# Side-chain replacements in a nanobody against the KefB RCK domain

The target is the RCK N-terminal domain of the putative K(+) efflux antiporter KefB from Alkalimonas amylolytica: QQHVVIAGFGRIGQGVAQFLQKEQVPYIGLDLDAARVKNARLADVPVFYADSTDPDTLIAVGLAKARLLVISHEDLSAALTTLRHARTLHPDLPVIVRTRDESHVAELRQAGATEVIP

The starting binder is a 123-residue nanobody: EVQLVESGGGLVQAGGSLRLFCAASGFTSSSNHDSWLRQAPGKRREWVALISSDGDTYYADSVKDRFTISRDNAKNTVSLQMNSLKPEDTAIYFCARAVIPYDGPLPGIKKYWGQGTQVTVSS

Co-folded model of the target and the binder:
Amino acid sequence: QQHVVIAGFGRIGQGVAQFLQKEQVPYIGLDLDAARVKNARLADVPVFYADSTDPDTLIAVGLAKARLLVISHEDLSAALTTLRHARTLHPDLPVIVRTRDESHVAELRQAGATEVIP
Amino acid sequence: EVQLVESGGGLVQAGGSLRLFCAASGFTSSSNHDSWLRQAPGKRREWVALISSDGDTYYADSVKDRFTISRDNAKNTVSLQMNSLKPEDTAIYFCARAVIPYDGPLPGIKKYWGQGTQVTVSS
């Protein structure tokens, strides 16, 4: 569908979504915080309650036909798992990882991130 | 009531083959994504194979070309053919189904799990 998948819908993910909405780019958000998903739904923001570290979740939200994956998980382990699955499922997909600091940039690039943005 | 029940696990020698089955019942959704995962002792559960609702298949690198996932929609079963088994394939294997859209009070993807079946590969 040429949409953007946003894994993690905290402050960083919400900022990405606001930009995409302003640019009229379709997107789907994923988060495991039930309150966050409920609040997004009340504002008609397309966020689903789902675990992005599961490959079947990524396929179910159309990762195979997405134009971009943005990973904004706070947990490095979750980010790496999501990234590795995304590379297996869609080897050529551009993947941007947003991190809190620069301590793991090389590790994320080696795992297949197109860009890592602290 | 939805259910996933695995079967076909057992003890097999390295180099051997085993076929796992997952019987699904009670599901009403037609957009189902089925997967096999495994958990070895002391390790995190890891994804092994996936078959999408459209029938596309995906495999973890560690099992690629040795394992084959398939689905029989008429029998509502998902299978995992495991060839060229290695001791490192020893694990509890779980069948999982992701249903989209989730129709509960929280819109999202609901994942259902079986109880698991033990596969032990001896050297």

The site combines a target strand carrying Tyr49 with several helices. The binder's CDR3 loop pairs with that strand, while CDR1, CDR2 and framework Trp47 cover a helical surface around target Pro55, Asp56, Ile59 and Leu89. Numbering runs sequentially along each chain, without an antibody scheme. All structures and binding outcomes here are computed, and none has been tested experimentally.

## 1. Position 107

With isoleucine in place of Pro107, the binder is predicted to grip the target about as well as the starting design. This CDR3 residue keeps its contact with target Arg41 and its backbone hydrogen bond to target Tyr49. Added packing against target Phe48 brings no evident benefit, so proline stays.

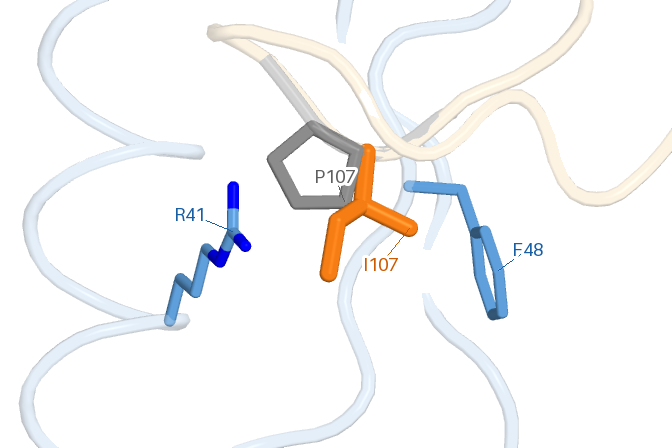
Isoleucine (orange) in place of binder Pro107 (gray), with target Arg41 and Phe48 (blue). Each close-up shows one of several predicted models, with close polar atoms joined by dashes; the text follows the consensus of the predictions, so the two can differ.

## 2. Position 107

The variant with methionine in place of Pro107 is modelled as equivalent to the starting design. It too touches target Arg41 and bonds to the Tyr49 backbone, although binder Leu106 and Lys111 lose some packing. The backbone pairing apparently does not require proline, but the replacement is not kept.

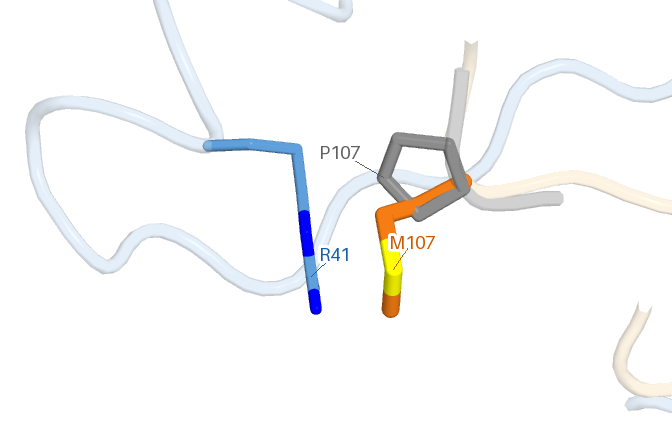
Methionine in place of binder Pro107, with target Arg41.

## 3. Positions 33, 106 and 108

With valine in place of His33, phenylalanine in place of Leu106 and serine in place of Gly108, the binder is predicted to far outperform the starting design. In CDR1, Val33 retains target Ile59 and Ala60 and adds Asp56. In CDR3, Phe106 retains target Ala34 and Val37 while exchanging Tyr49 for Lys38, and Ser108 rests against target Tyr49, which glycine only grazes. Elsewhere, binder Asp54 gains a salt bridge to target Lys65.

Fuller packing is a plausible cause, though the credit cannot be divided. All three replacements carry forward.

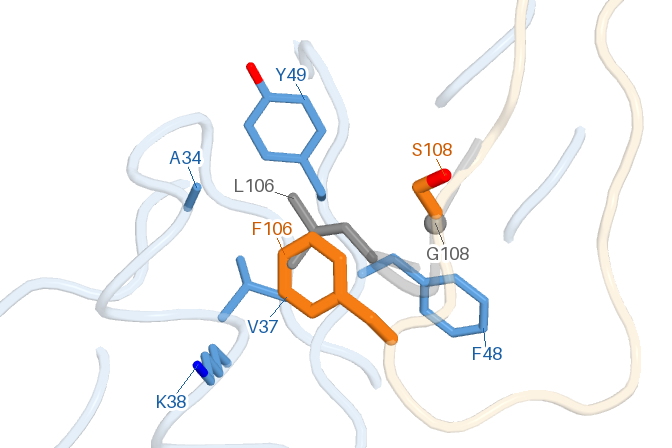
Phenylalanine and serine in place of binder Leu106 and Gly108, with target Ala34, Val37, Lys38, Phe48 and Tyr49.

## 4. Positions 33, 106 and 107

With histidine in place of Val33, methionine in place of Phe106 and aspartate in place of Pro107, predicted affinity falls sharply below that of the best design so far. The outgoing residues touch target Ile59, Val37 and Phe48 respectively, among others. The variant has no reliable bound arrangement, so contacts cannot show which replacement does the harm.

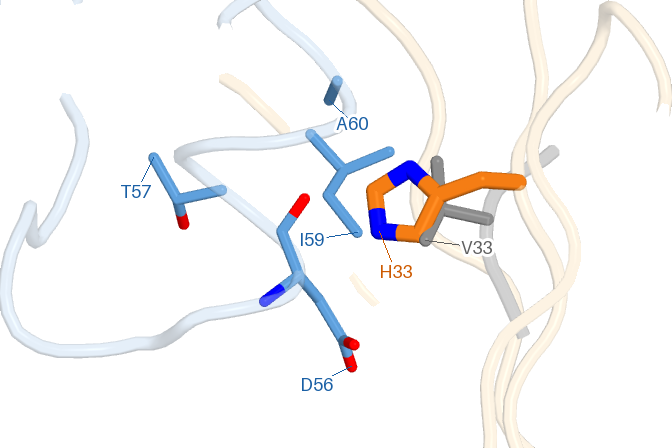
Histidine in place of binder Val33, with target Asp56, Thr57, Ile59 and Ala60.

## 5. Positions 58, 59 and 107

The variant with methionine in place of Tyr58, glycine in place of Tyr59 and glutamate in place of Pro107 ranks far lower for predicted binding. Beforehand, CDR2 Tyr58 lies against target Ile59 and Leu89, its neighbour skims target Thr88, and Pro107 meets target Arg41 and Phe48. The new complex is too uncertain to interpret.

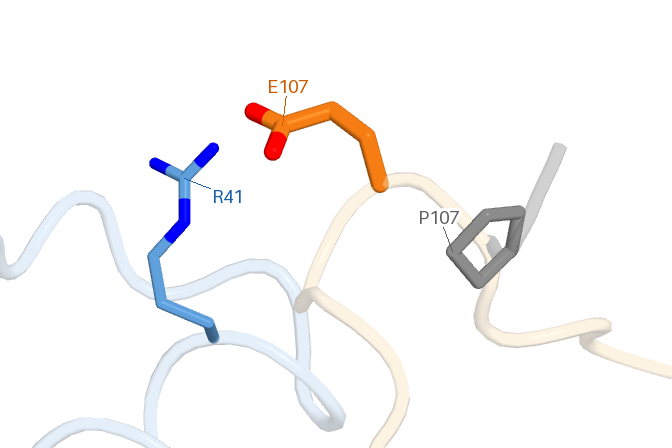
Glutamate in place of binder Pro107, with target Arg41 and the old binder laid onto the new pose.

## 6. Position 101

With valine in place of Pro101, the binder is expected to grip the target better. Neither residue makes a lasting target contact, and binder Lys111 loses its packing against target Asp56, so contacts do not explain the gain. Removing proline's backbone constraint may help CDR3 settle. This variant becomes the best design so far.

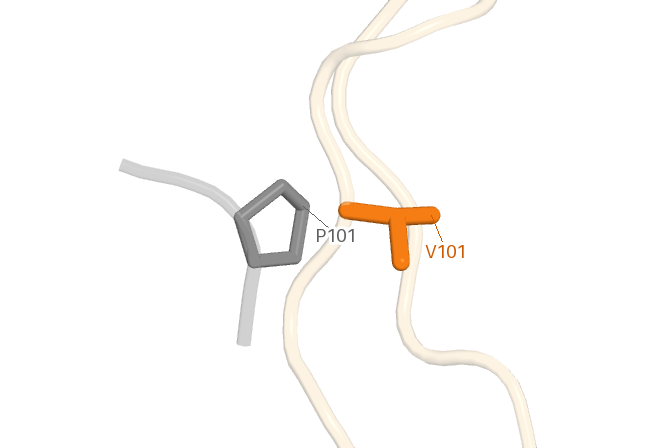
Valine in place of binder Pro101, with no target residue near enough to draw.

## 7. Position 30

The variant with aspartate in place of Ser30 is computed to bind about as well as the best design so far. This CDR1 position has no persistent target contact either way, so the new charge probably has little to act on. Serine stays.

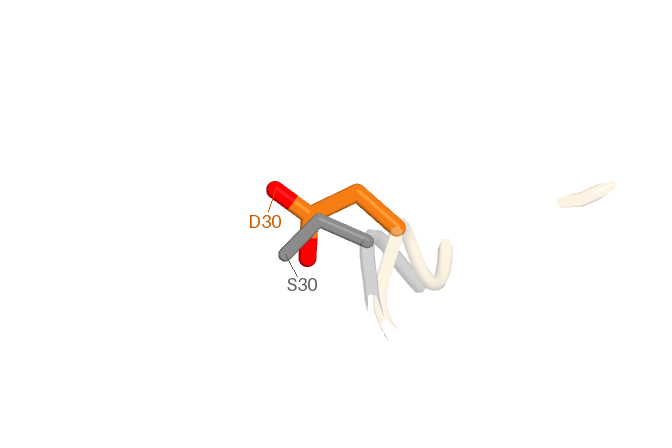
Aspartate in place of binder Ser30, with no target residue near enough to draw.

## 8. Positions 50, 96 and 102

With glutamate in place of Leu50 and lysine in place of both Ala96 and Tyr102, the binder is predicted to perform far below the best design so far. CDR2 Leu50 sits against target Pro55 and Ile59, while the two CDR3 residues only brush target Asp56 and Phe48. The variant cannot be placed with confidence. Burying a charge against nonpolar side chains is costly, which makes Glu50 a suspect, though its effect is not isolated.

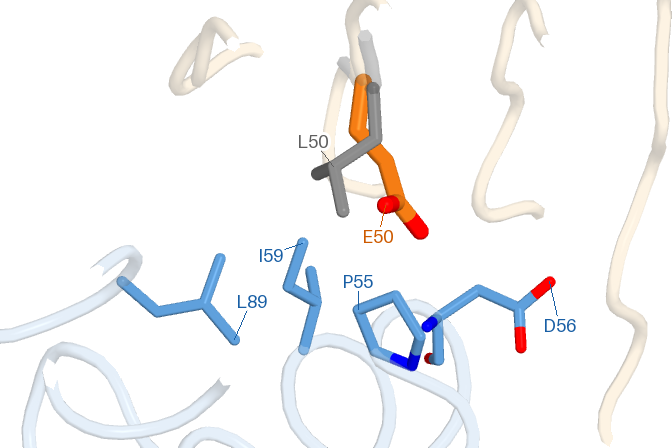
Glutamate in place of binder Leu50, with target Pro55, Asp56, Ile59 and Leu89.

## 9. Position 108

With tyrosine in place of Ser108, modelled affinity falls. Both residues contact target Tyr49. Binder Lys111 regains packing against target Asp56, but binder Ile100 loses target Phe48, suggesting that the bulky ring disturbs the loop's fit.

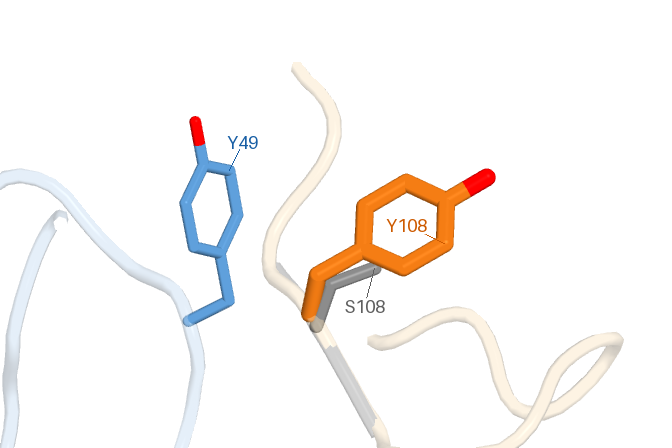
Tyrosine in place of binder Ser108, with target Tyr49.

## 10. Position 106

The variant with tyrosine in place of Phe106 ranks slightly higher for predicted binding. The ring still covers target Ala34, Val37, Lys38 and Tyr49, but no longer Arg41. No hydrogen bond appears for the added hydroxyl, leaving the small gain unexplained. Tyr106 joins the best design so far.

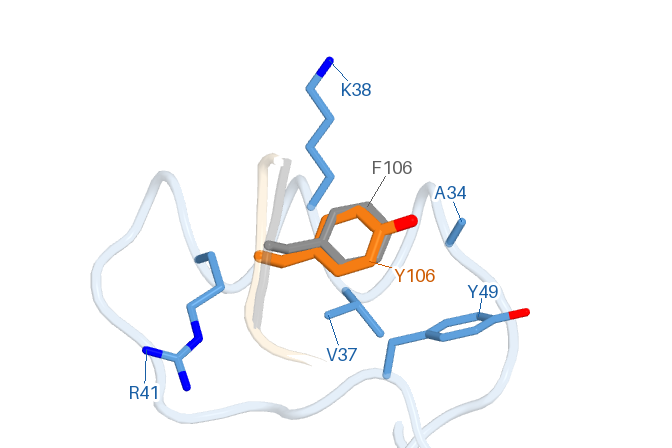
Tyrosine in place of binder Phe106, with target Ala34, Val37, Lys38, Arg41 and Tyr49.

## 11. Position 96

With histidine in place of Ala96, the binder's predicted grip is about the same. Histidine presses against target Asp56, which alanine scarcely reaches. Binder Ser35 loses its hydrogen bond to that aspartate, while binder Lys111 gains one to target Thr57. The changes may cancel, and alanine stays.

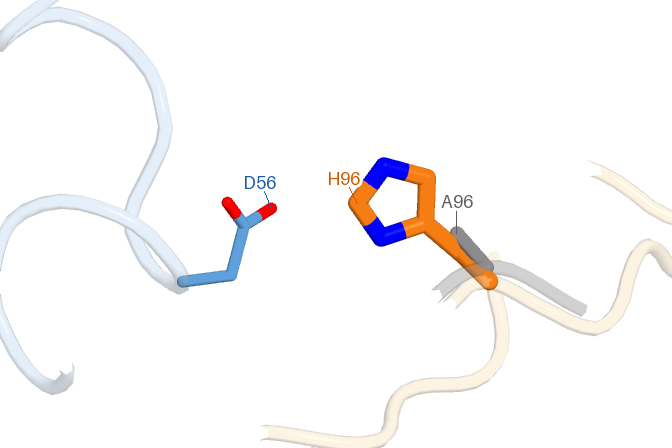
Histidine in place of binder Ala96, with target Asp56.

## 12. Positions 33, 107 and 108

The variant with histidine in place of Val33, arginine in place of Pro107 and glycine in place of Ser108 is modelled as a weaker binder. His33 loses target Asp56, Gly108 hardly reaches target Tyr49, and Arg107 keeps the backbone bond but brings a positive charge close to target Arg41. Thinner packing and repulsion could both contribute.

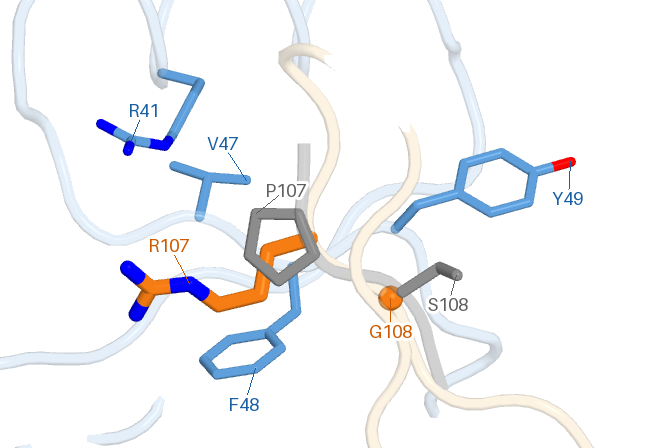
Arginine and glycine in place of binder Pro107 and Ser108, with target Arg41, Val47, Phe48 and Tyr49.

## 13. Positions 58, 106 and 108

With methionine in place of Tyr58, tryptophan in place of Tyr106 and valine in place of Ser108, the binder is predicted to fall far short of the best design so far. The outgoing residues touch both the helices and the strand of the target. Larger side chains might crowd CDR3, but without a dependable model of the complex this remains a guess.

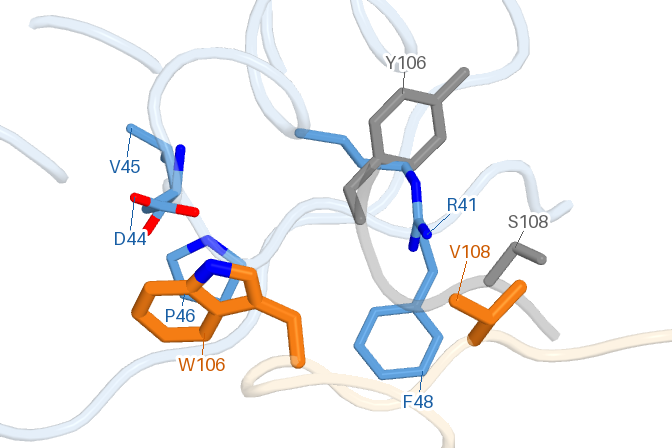
Tryptophan and valine in place of binder Tyr106 and Ser108, with target Arg41, Asp44, Val45, Pro46 and Phe48 and the old binder laid onto the new pose.

## 14. Position 106

With lysine in place of Tyr106, computed affinity drops. Lysine only grazes target Ala34 and Val37 and loses Lys38 and Tyr49. A flexible, positive side chain seems a poor substitute for a ring on this partly nonpolar, partly basic patch, despite new packing elsewhere in CDR3.

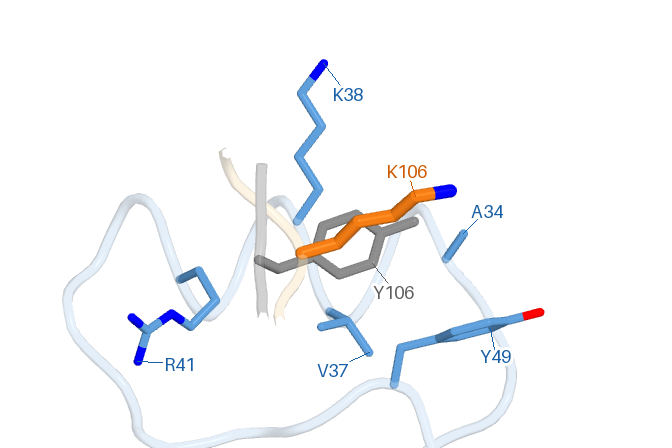
Lysine in place of binder Tyr106, with target Ala34, Val37, Lys38, Arg41 and Tyr49.

## 15. Positions 33, 106 and 108

The variant with isoleucine in place of Val33, leucine in place of Tyr106 and histidine in place of Ser108 ranks lower for predicted binding. Positions 33 and 108 keep their partners, but Leu106 misses target Lys38. Among other shifts, binder Asp54 loses its salt bridge and binder Ile100 leaves target Phe48. No single replacement can be blamed.

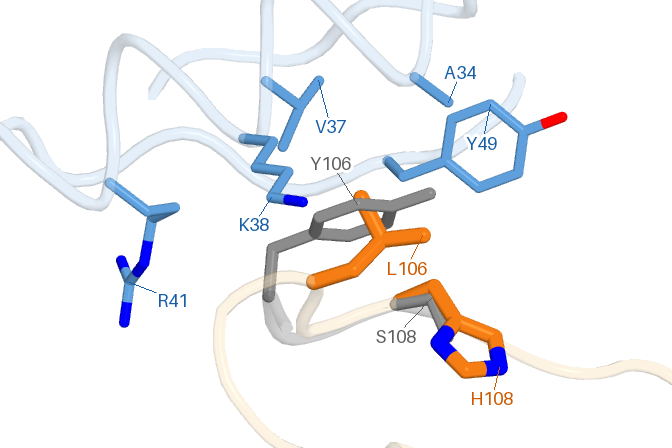
Leucine and histidine in place of binder Tyr106 and Ser108, with target Ala34, Val37, Lys38, Arg41 and Tyr49.

## 16. Position 107

With glutamine in place of Pro107, the binder is expected to grip the target less well. Contacts with target Arg41, Phe48 and Tyr49 persist, but binder Tyr106 trades target Ala34 and Lys38 for Arg41. A polar residue here may unseat the neighbouring ring, outweighing a new hydrogen bond from the binder's Pro105 backbone to target Arg41.

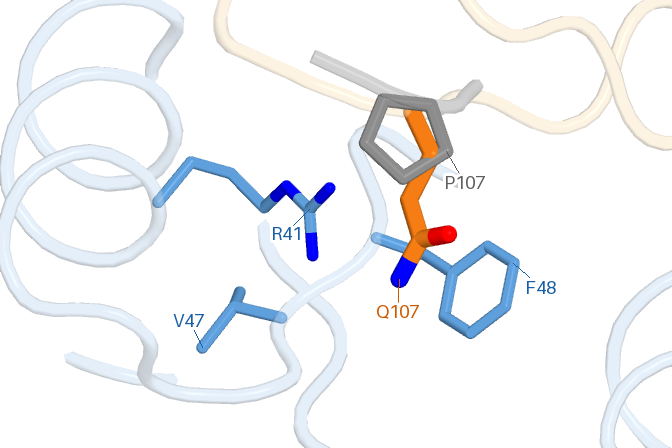
Glutamine in place of binder Pro107, with target Arg41, Val47 and Phe48.

## 17. Position 33

The variant with isoleucine in place of Val33 is predicted to be a weaker binder than the best design so far. Both residues touch target Asp56, Ile59 and Ala60, but the salt bridge from binder Asp54 to target Lys65 disappears, as in variant 15. One extra carbon may be enough to shift a snug interface.

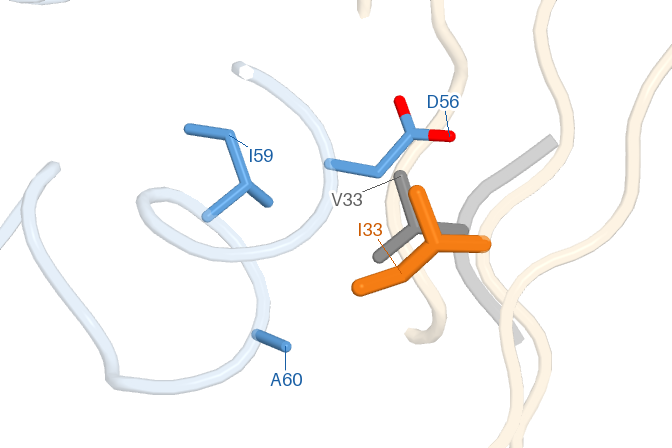
Isoleucine in place of binder Val33, with target Asp56, Ile59 and Ala60.

## 18. Position 58

With alanine in place of Tyr58, the binder is computed to perform like the best design so far. Alanine loses target Ile59 and only skims Leu89. Among other adjustments, binder Leu50 now reaches that leucine, perhaps compensating. The ring seems dispensable, although the replacement is not kept.

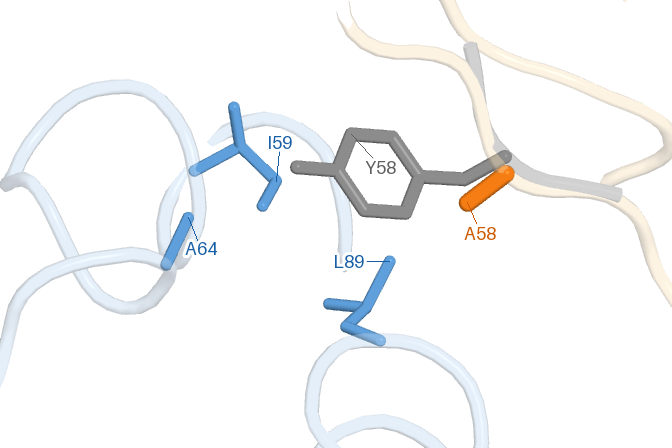
Alanine in place of binder Tyr58, with target Ile59, Ala64 and Leu89.

## What the predictions favor

The best design overall is variant 10, which differs from the start by Val33, Val101, Tyr106 and Ser108. Its interface is confidently modelled, and it is predicted to bind far better than the starting design.

Final sequence: EVQLVESGGGLVQAGGSLRLFCAASGFTSSSNVDSWLRQAPGKRREWVALISSDGDTYYADSVKDRFTISRDNAKNTVSLQMNSLKPEDTAIYFCARAVIVYDGPYPSIKKYWGQGTQVTVSS

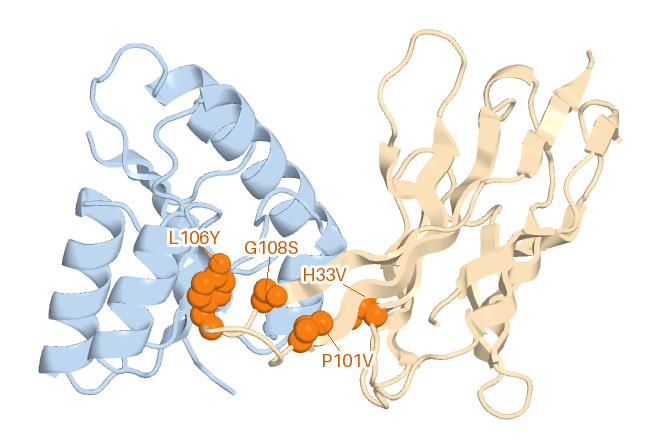
The final complex, with the target pale blue, the binder pale orange and side chains that differ from the start as orange spheres.

The predictions favor a CDR3 that pairs with the target's Tyr49 backbone through binder positions 107 and 109. Position 106 prefers tyrosine, or nearly as well phenylalanine, against target Ala34, Val37 and Lys38. Position 107 suits proline and, at least in the starting design, tolerates isoleucine or methionine. Compact side chains fare best at 33 and 108, valine and serine respectively. Valine beats proline at 101 without steady target contact.

On the target's helical face, the model places nonpolar binder Trp47 and Leu50 over Pro55, Ile59 and Leu89. Binder Ser35 hydrogen-bonds to target Asp56, binder Lys111 forms salt bridges with target Asp54 and Asp56, and binder Asp54 pairs with target Lys65. No variant tests these binder residues singly. Binder positions 30, 58 and 96 each tolerate the one replacement tried alone.

The predictions argue against isoleucine at 33, lysine at 106, glutamine at 107 and tyrosine at 108. They also suggest avoiding charge at 50 and 107, though that evidence comes only from combined replacements.